An antibody Fv against a Streptomyces SsgA family regulator

The binder covered a mixed surface on its target, an SsgA family sporulation and cell division regulator from Streptomyces. VH lay mainly over helices bearing acidic side chains and a hydrophobic patch, while VL reached across strands rich in serine, glycine and proline.

Target sequence: MRSLSLTIHTIPEPKIRVPLKAEFHYAVADPLTVLVELRASPSDVVSWVISRDLLFDGTTEPSGLGDVRLWPSGSGTRRVMYMKLEAHGTSCLLEMDPEPLEKWLLETFALVHPGTELCDVDWHAVTAGLMSD

Starting design: VH: DVQLQESGPSLVKPSQTLSLTCSVTGDLKLLGRISWIRKFPGNRLEYMGFVTLEGDTYYNPSLKSRISITRDTSKNQYYLDLNSVTTEDTATYYCANRGAAYWGQGTLVTVSA VL: DIVLTQSPATLSVTPGNSVSLSCRASQSVDDALHWYQQKSHESPRLLIKYADDLESGIPSRFSGSGSGTDFTLSINSVETEDFGMYFCQQSLNYQKTFGGGTKLEIK

Structures and effects on binding alike were computed by a predictive model, and none was measured. Binder residues carry VH or VL and are numbered sequentially along each chain; unprefixed residues belong to the target. Each round was built on, and compared with, the best design so far, called the template.

Round 1. VL K49R+D53Q changed a framework lysine that sat near the like-charged R79 and a CDR-L2 aspartate that formed a salt bridge with it. The pair ranked higher and became the template. VL R49 only grazed T60, VL Q53 lay loosely along S73 to G76, R78 and R79, and VL D52 gained contact with S75. Relief of repulsion or the added packing may have outweighed the lost bridge, but neither substitution was tested alone.

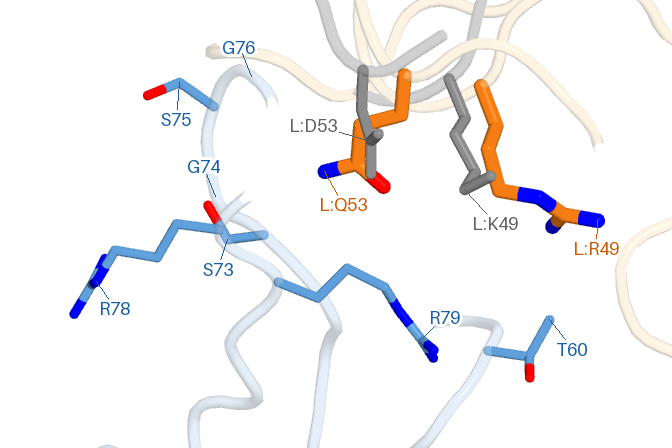
VL K49R+D53Q near T60, S75 and R79, with old side chains gray, new ones orange and target residues blue. Each close-up shows one of several predicted models, with close polar atoms joined by dashes; the discussion ignores those that don't recur across predictions.

Round 2. VH R98N replaced a CDR-H3 arginine that lay against F56, D57 and T60, hydrogen-bonded to T59 and T60, and paired with E102. Predicted affinity was far lower. The model found no reliable placement for the variant; asparagine probably lacked both the reach and the charge for that network.

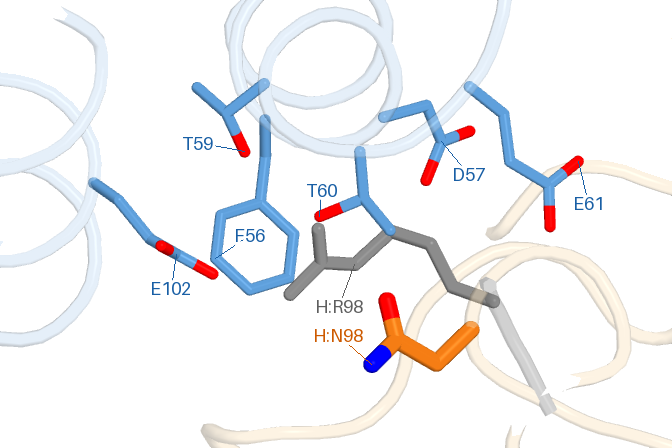
VH R98N overlaid on the template's pose, with F56, T60 and E102.

Round 3. VH R98Q put a longer amide at the same site, between F56, T60 and E102. This too ranked far worse, with no dependable pose. An extra methylene evidently could not stand in for a charged guanidinium group with several hydrogen-bond donors.

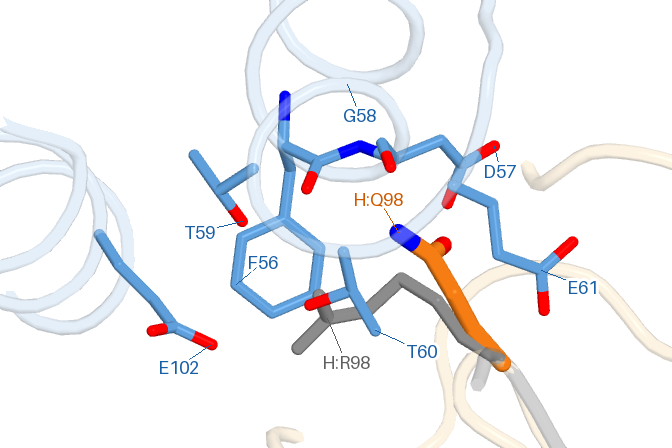
VH R98Q overlaid on the template's pose, with F56, T59 and E102.

Round 4. VH R33H + VL R49D removed two arginines. The first, in CDR-H1, formed salt bridges with D57 and E61 and hydrogen bonds with D57, S63 and the P62 backbone; the second brushed T60. Together the substitutions were predicted to impair binding severely, and the pose was uncertain. Losing positive charge opposite an acidic surface was a plausible cause, though the two effects could not be separated.

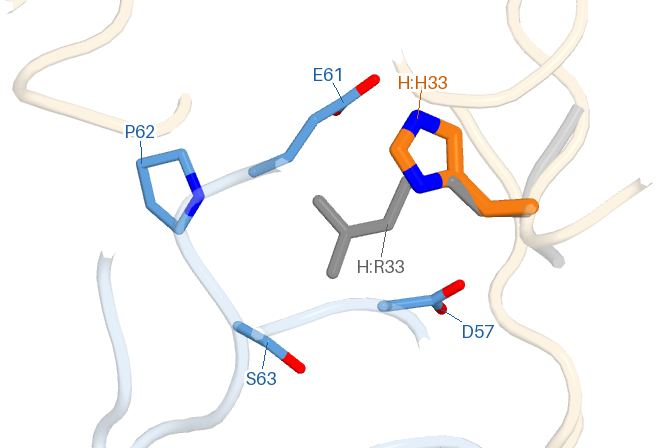
VH R33H overlaid on the template's pose, with D57, E61, P62 and S63.

Round 5. VH L31Q altered a CDR-H1 leucine that rested on F109 and P114. The design ranked far lower. Glutamine kept no stable contact, and although VH R33 gained packing on E61, VH R98 lost its contacts with D57 and T59. A polar amide was probably a poor partner for these two nonpolar rings.

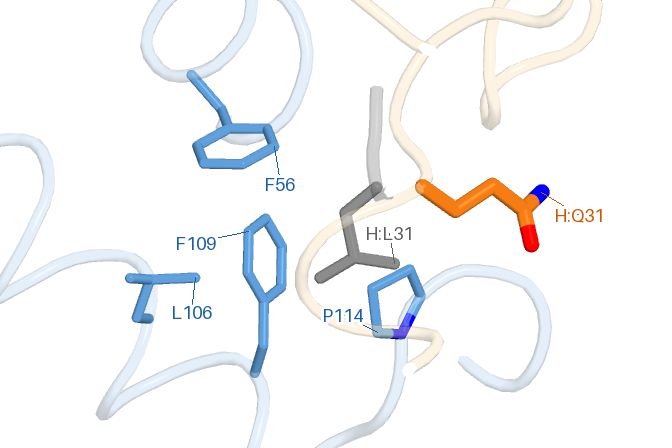
VH L31Q with F56, L106, F109 and P114.

Round 6. VH E54S shortened a CDR-H2 glutamate that touched D53 and bonded to it through the backbone, with the two carboxylates close together. The variant was predicted to bind better and was carried forward. Serine kept the backbone bond and added a side-chain hydrogen bond to D53, while VH K29 settled against L106. The likely gain lay in exchanging a repelling charge for a hydroxyl donor.

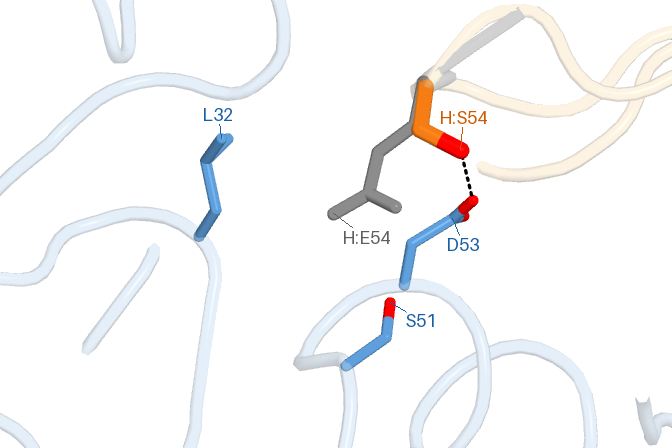
VH E54S with the target's L32, S51 and D53.

Round 7. VH G32N added a side chain to a CDR-H1 glycine in faint contact with F56 and D57. It ranked far worse. No trustworthy pose emerged, so the cause remained open: asparagine may have crowded the helix or disturbed a loop conformation that relied on glycine.

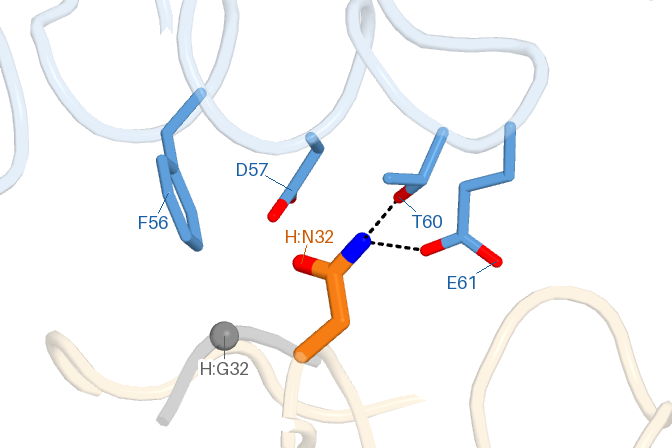
VH G32N with F56, D57, T60 and E61.

Round 8. VH L28R changed a CDR-H1 leucine that, in this template, only skimmed P114. Predicted affinity was much lower, and the binder could not be placed reliably. So slight a contact hardly explained the loss; perhaps the leucine supported its loop, or a charge was unwelcome beside the hydrophobic patch.

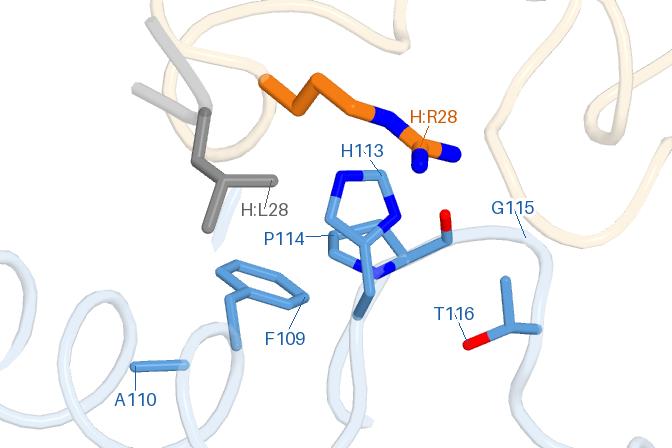
VH L28R overlaid on the template's pose, with F109, A110 and P114.

Round 9. VL S91Y enlarged a CDR-L3 serine that just reached P62. The result ranked far lower. Tyrosine did lie against P62, but VL D52 left S75, VL Q53 lost a bond to the S73 backbone, and VH R98 came off D57. The ring may have pushed other parts of the interface out of register.

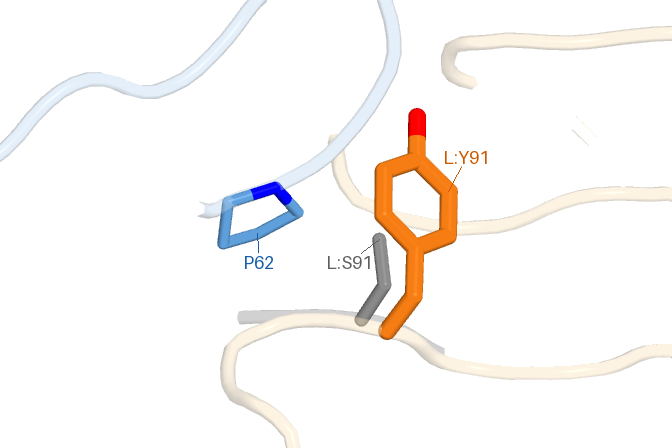
VL S91Y beside P62.

Round 10. VL Y94I replaced a CDR-L3 tyrosine that covered S63 and hydrogen-bonded to the G64 backbone. Binding was predicted to be far worse. Isoleucine touched L65 instead, and despite some new packing elsewhere, CDR-L2 contacts with S73 and S75 disappeared, as did that of VH L53 with F109. The tyrosine's reach and hydroxyl probably helped anchor this edge.

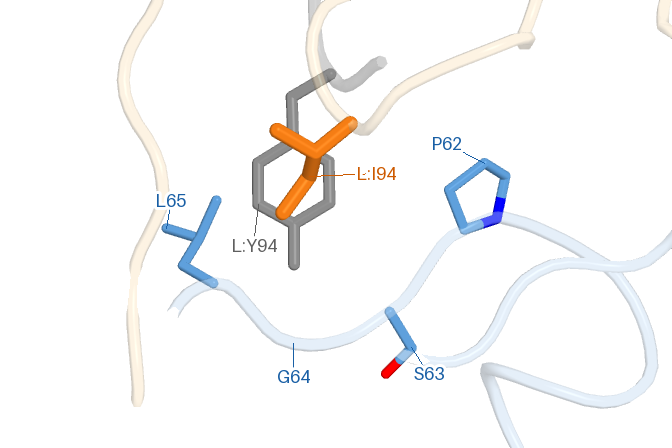
VL Y94I with S63, G64 and L65.

Round 11. VH T52V swapped a hydroxyl for a methyl in a CDR-H2 threonine that hydrogen-bonded to D53. The variant ranked far worse and had no well-defined pose. Because valine is nearly the same shape, the result pointed to the hydroxyl as an important partner for that carboxylate.

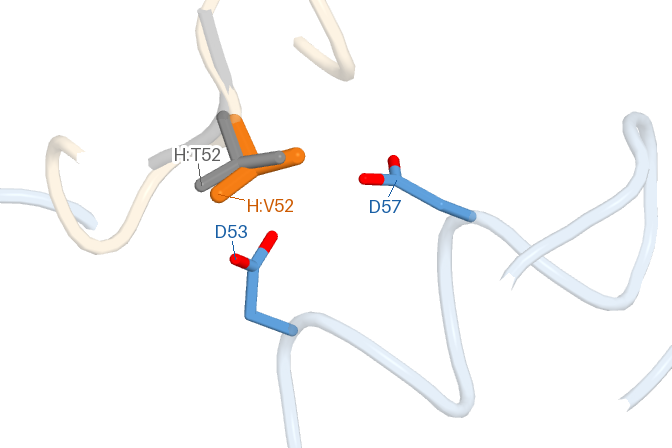
VH T52V overlaid on the template's pose, with D53 and D57.

Round 12. VH L53Y + VL D31N changed a CDR-H2 leucine nestled among D53, F109 and P114, and a CDR-L1 aspartate bonded to S73 and the G74 backbone. Predicted affinity was lower. Tyrosine retained only P114 and asparagine only the G74 bond, while VH K29 and VL Q53 also lost contacts. An oversized ring, a weaker acceptor for S73, or both could have been responsible.

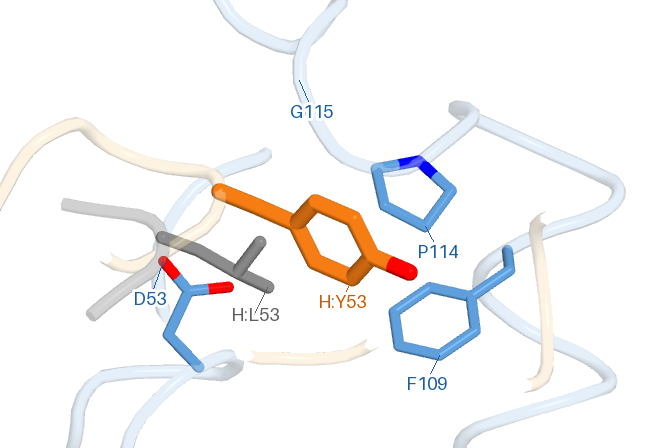
VH L53Y with D53, F109 and P114.

Round 13. VH A100L extended a CDR-H3 alanine in glancing contact with E61. It was predicted to improve binding and entered the template. The leucine itself made no lasting contact with the target. VH L28, VH L31 and VH R33 gained packing on A110, F109 and E61 respectively, while VH R98 lost its D57 packing and T60 bond, and VL Y94 came off S63. The contacts gave no clear explanation, and any benefit was probably indirect.

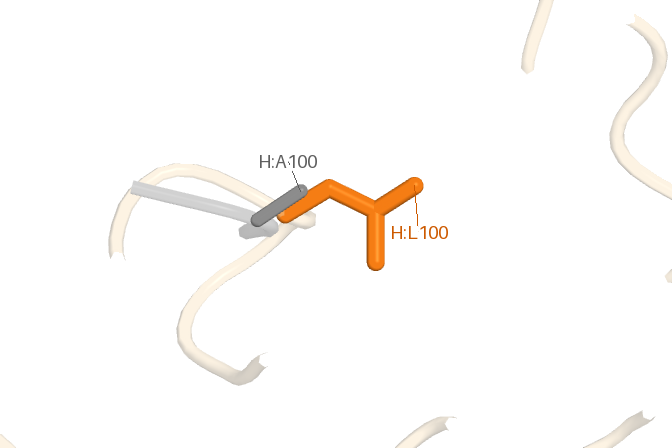
VH A100L, with no target residue near enough to draw.

Round 14. VH R98I + VL Q53T replaced the arginine engaging F56, T59, T60 and E102, and the glutamine bonded to the S73 backbone. The combination ranked far lower, without a credible pose. Given rounds 2 and 3, losing the arginine was the likelier cause, although the threonine's share was unknown.

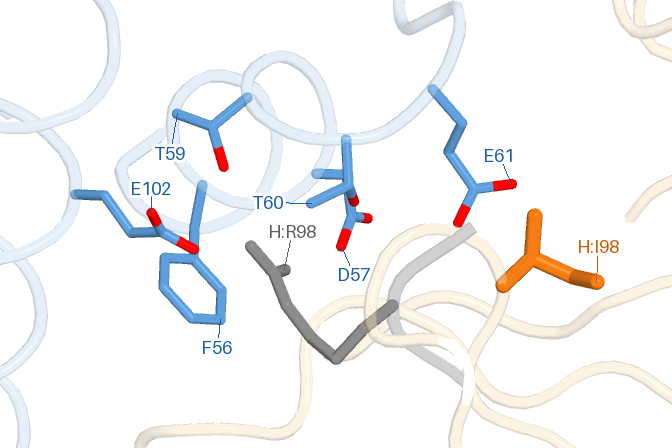
VH R98I overlaid on the template's pose, with F56, T60 and E102.

Round 15. VL R49I changed only the framework arginine that lightly touched T60. The design was predicted to bind far worse. The binder adopted a different pose, with isoleucine against P62 and W71. The old contact explained little, but a long cationic side chain here may have helped orient the Fv.

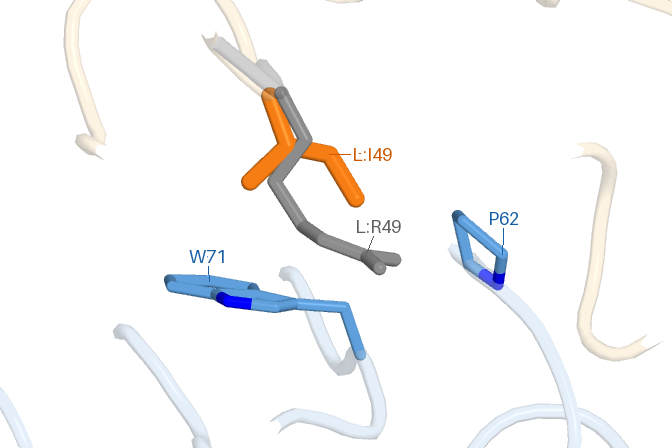
VL R49I near P62 and W71, with the earlier binder overlaid on the variant's pose.

Round 16. VH G99L replaced a CDR-H3 glycine whose backbone hydrogen-bonded to E61. It ranked much worse. Leucine kept the bond and added packing on E61, and contacts with F56 and T60 appeared elsewhere. However, VH K29 left L106, VL D52 left S75, and VL D31 lost its bond to S73. The bulk may have tightened the centre at the expense of the edges.

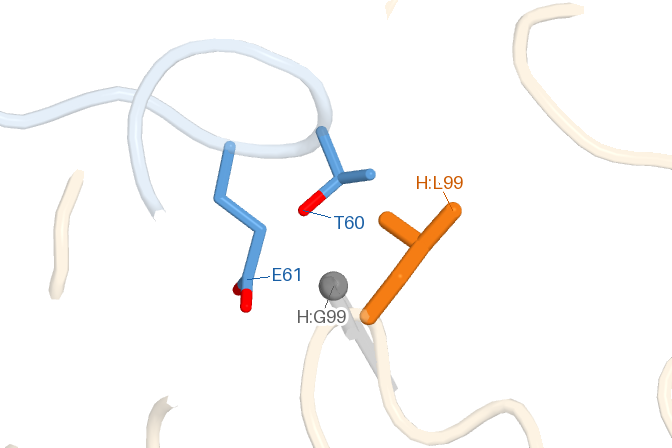
VH G99L with T60 and E61.

Round 17. VH L53H + VL R49F revisited the leucine against D53, F109 and P114 and the arginine beside T60. Predicted affinity was far lower, and the pose was unresolved. Histidine may have been too polar for the patch, and phenylalanine removed a charge as in round 15, but neither could be singled out.

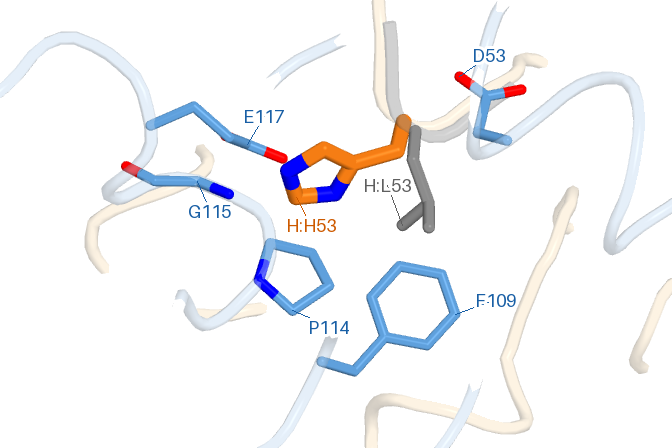
VH L53H overlaid on the template's pose, with D53, F109 and P114.

The best design was that of round 13, carrying VH E54S+A100L and VL K49R+D53Q. It ranked far better than the start, and its interface was predicted with confidence.

Final design: VH: DVQLQESGPSLVKPSQTLSLTCSVTGDLKLLGRISWIRKFPGNRLEYMGFVTLSGDTYYNPSLKSRISITRDTSKNQYYLDLNSVTTEDTATYYCANRGLAYWGQGTLVTVSA VL: DIVLTQSPATLSVTPGNSVSLSCRASQSVDDALHWYQQKSHESPRLLIRYADQLESGIPSRFSGSGSGTDFTLSINSVETEDFGMYFCQQSLNYQKTFGGGTKLEIK

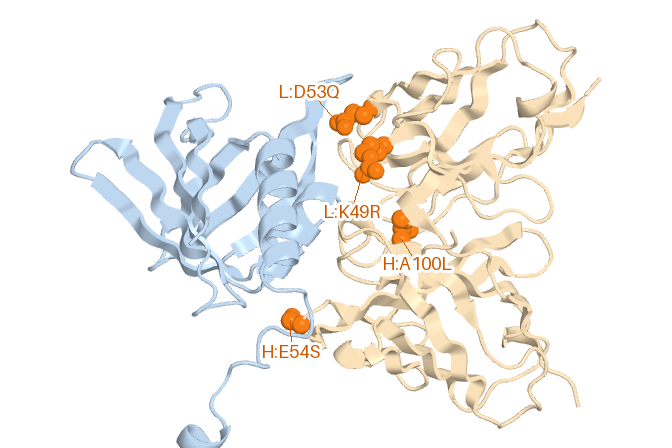
The final complex, with the target pale blue, the binder pale orange and side chains that differ from the start as orange spheres.

The predictions favored positive charge over the target's acidic centre: VH R98 reaching E102 above all, with VH R33 on D57 and E61 supported by less direct evidence. Beside D53 they favored small hydroxyl side chains, VH T52 and VH S54, and around F109, A110 and P114, leucines, most clearly VH L31 and VH L28 and probably VH L53. The other edge was held by hydrogen bonds from VL Y94 to G64 and from VL D31 and VL Q53 to the strand around S73, with arginine preferred at VL position 49. The changes to avoid were an acid beside D53, polar groups on the hydrophobic patch, loss of the arginines, and added bulk at VH G32, VH G99 or VL S91, even where it made a new contact.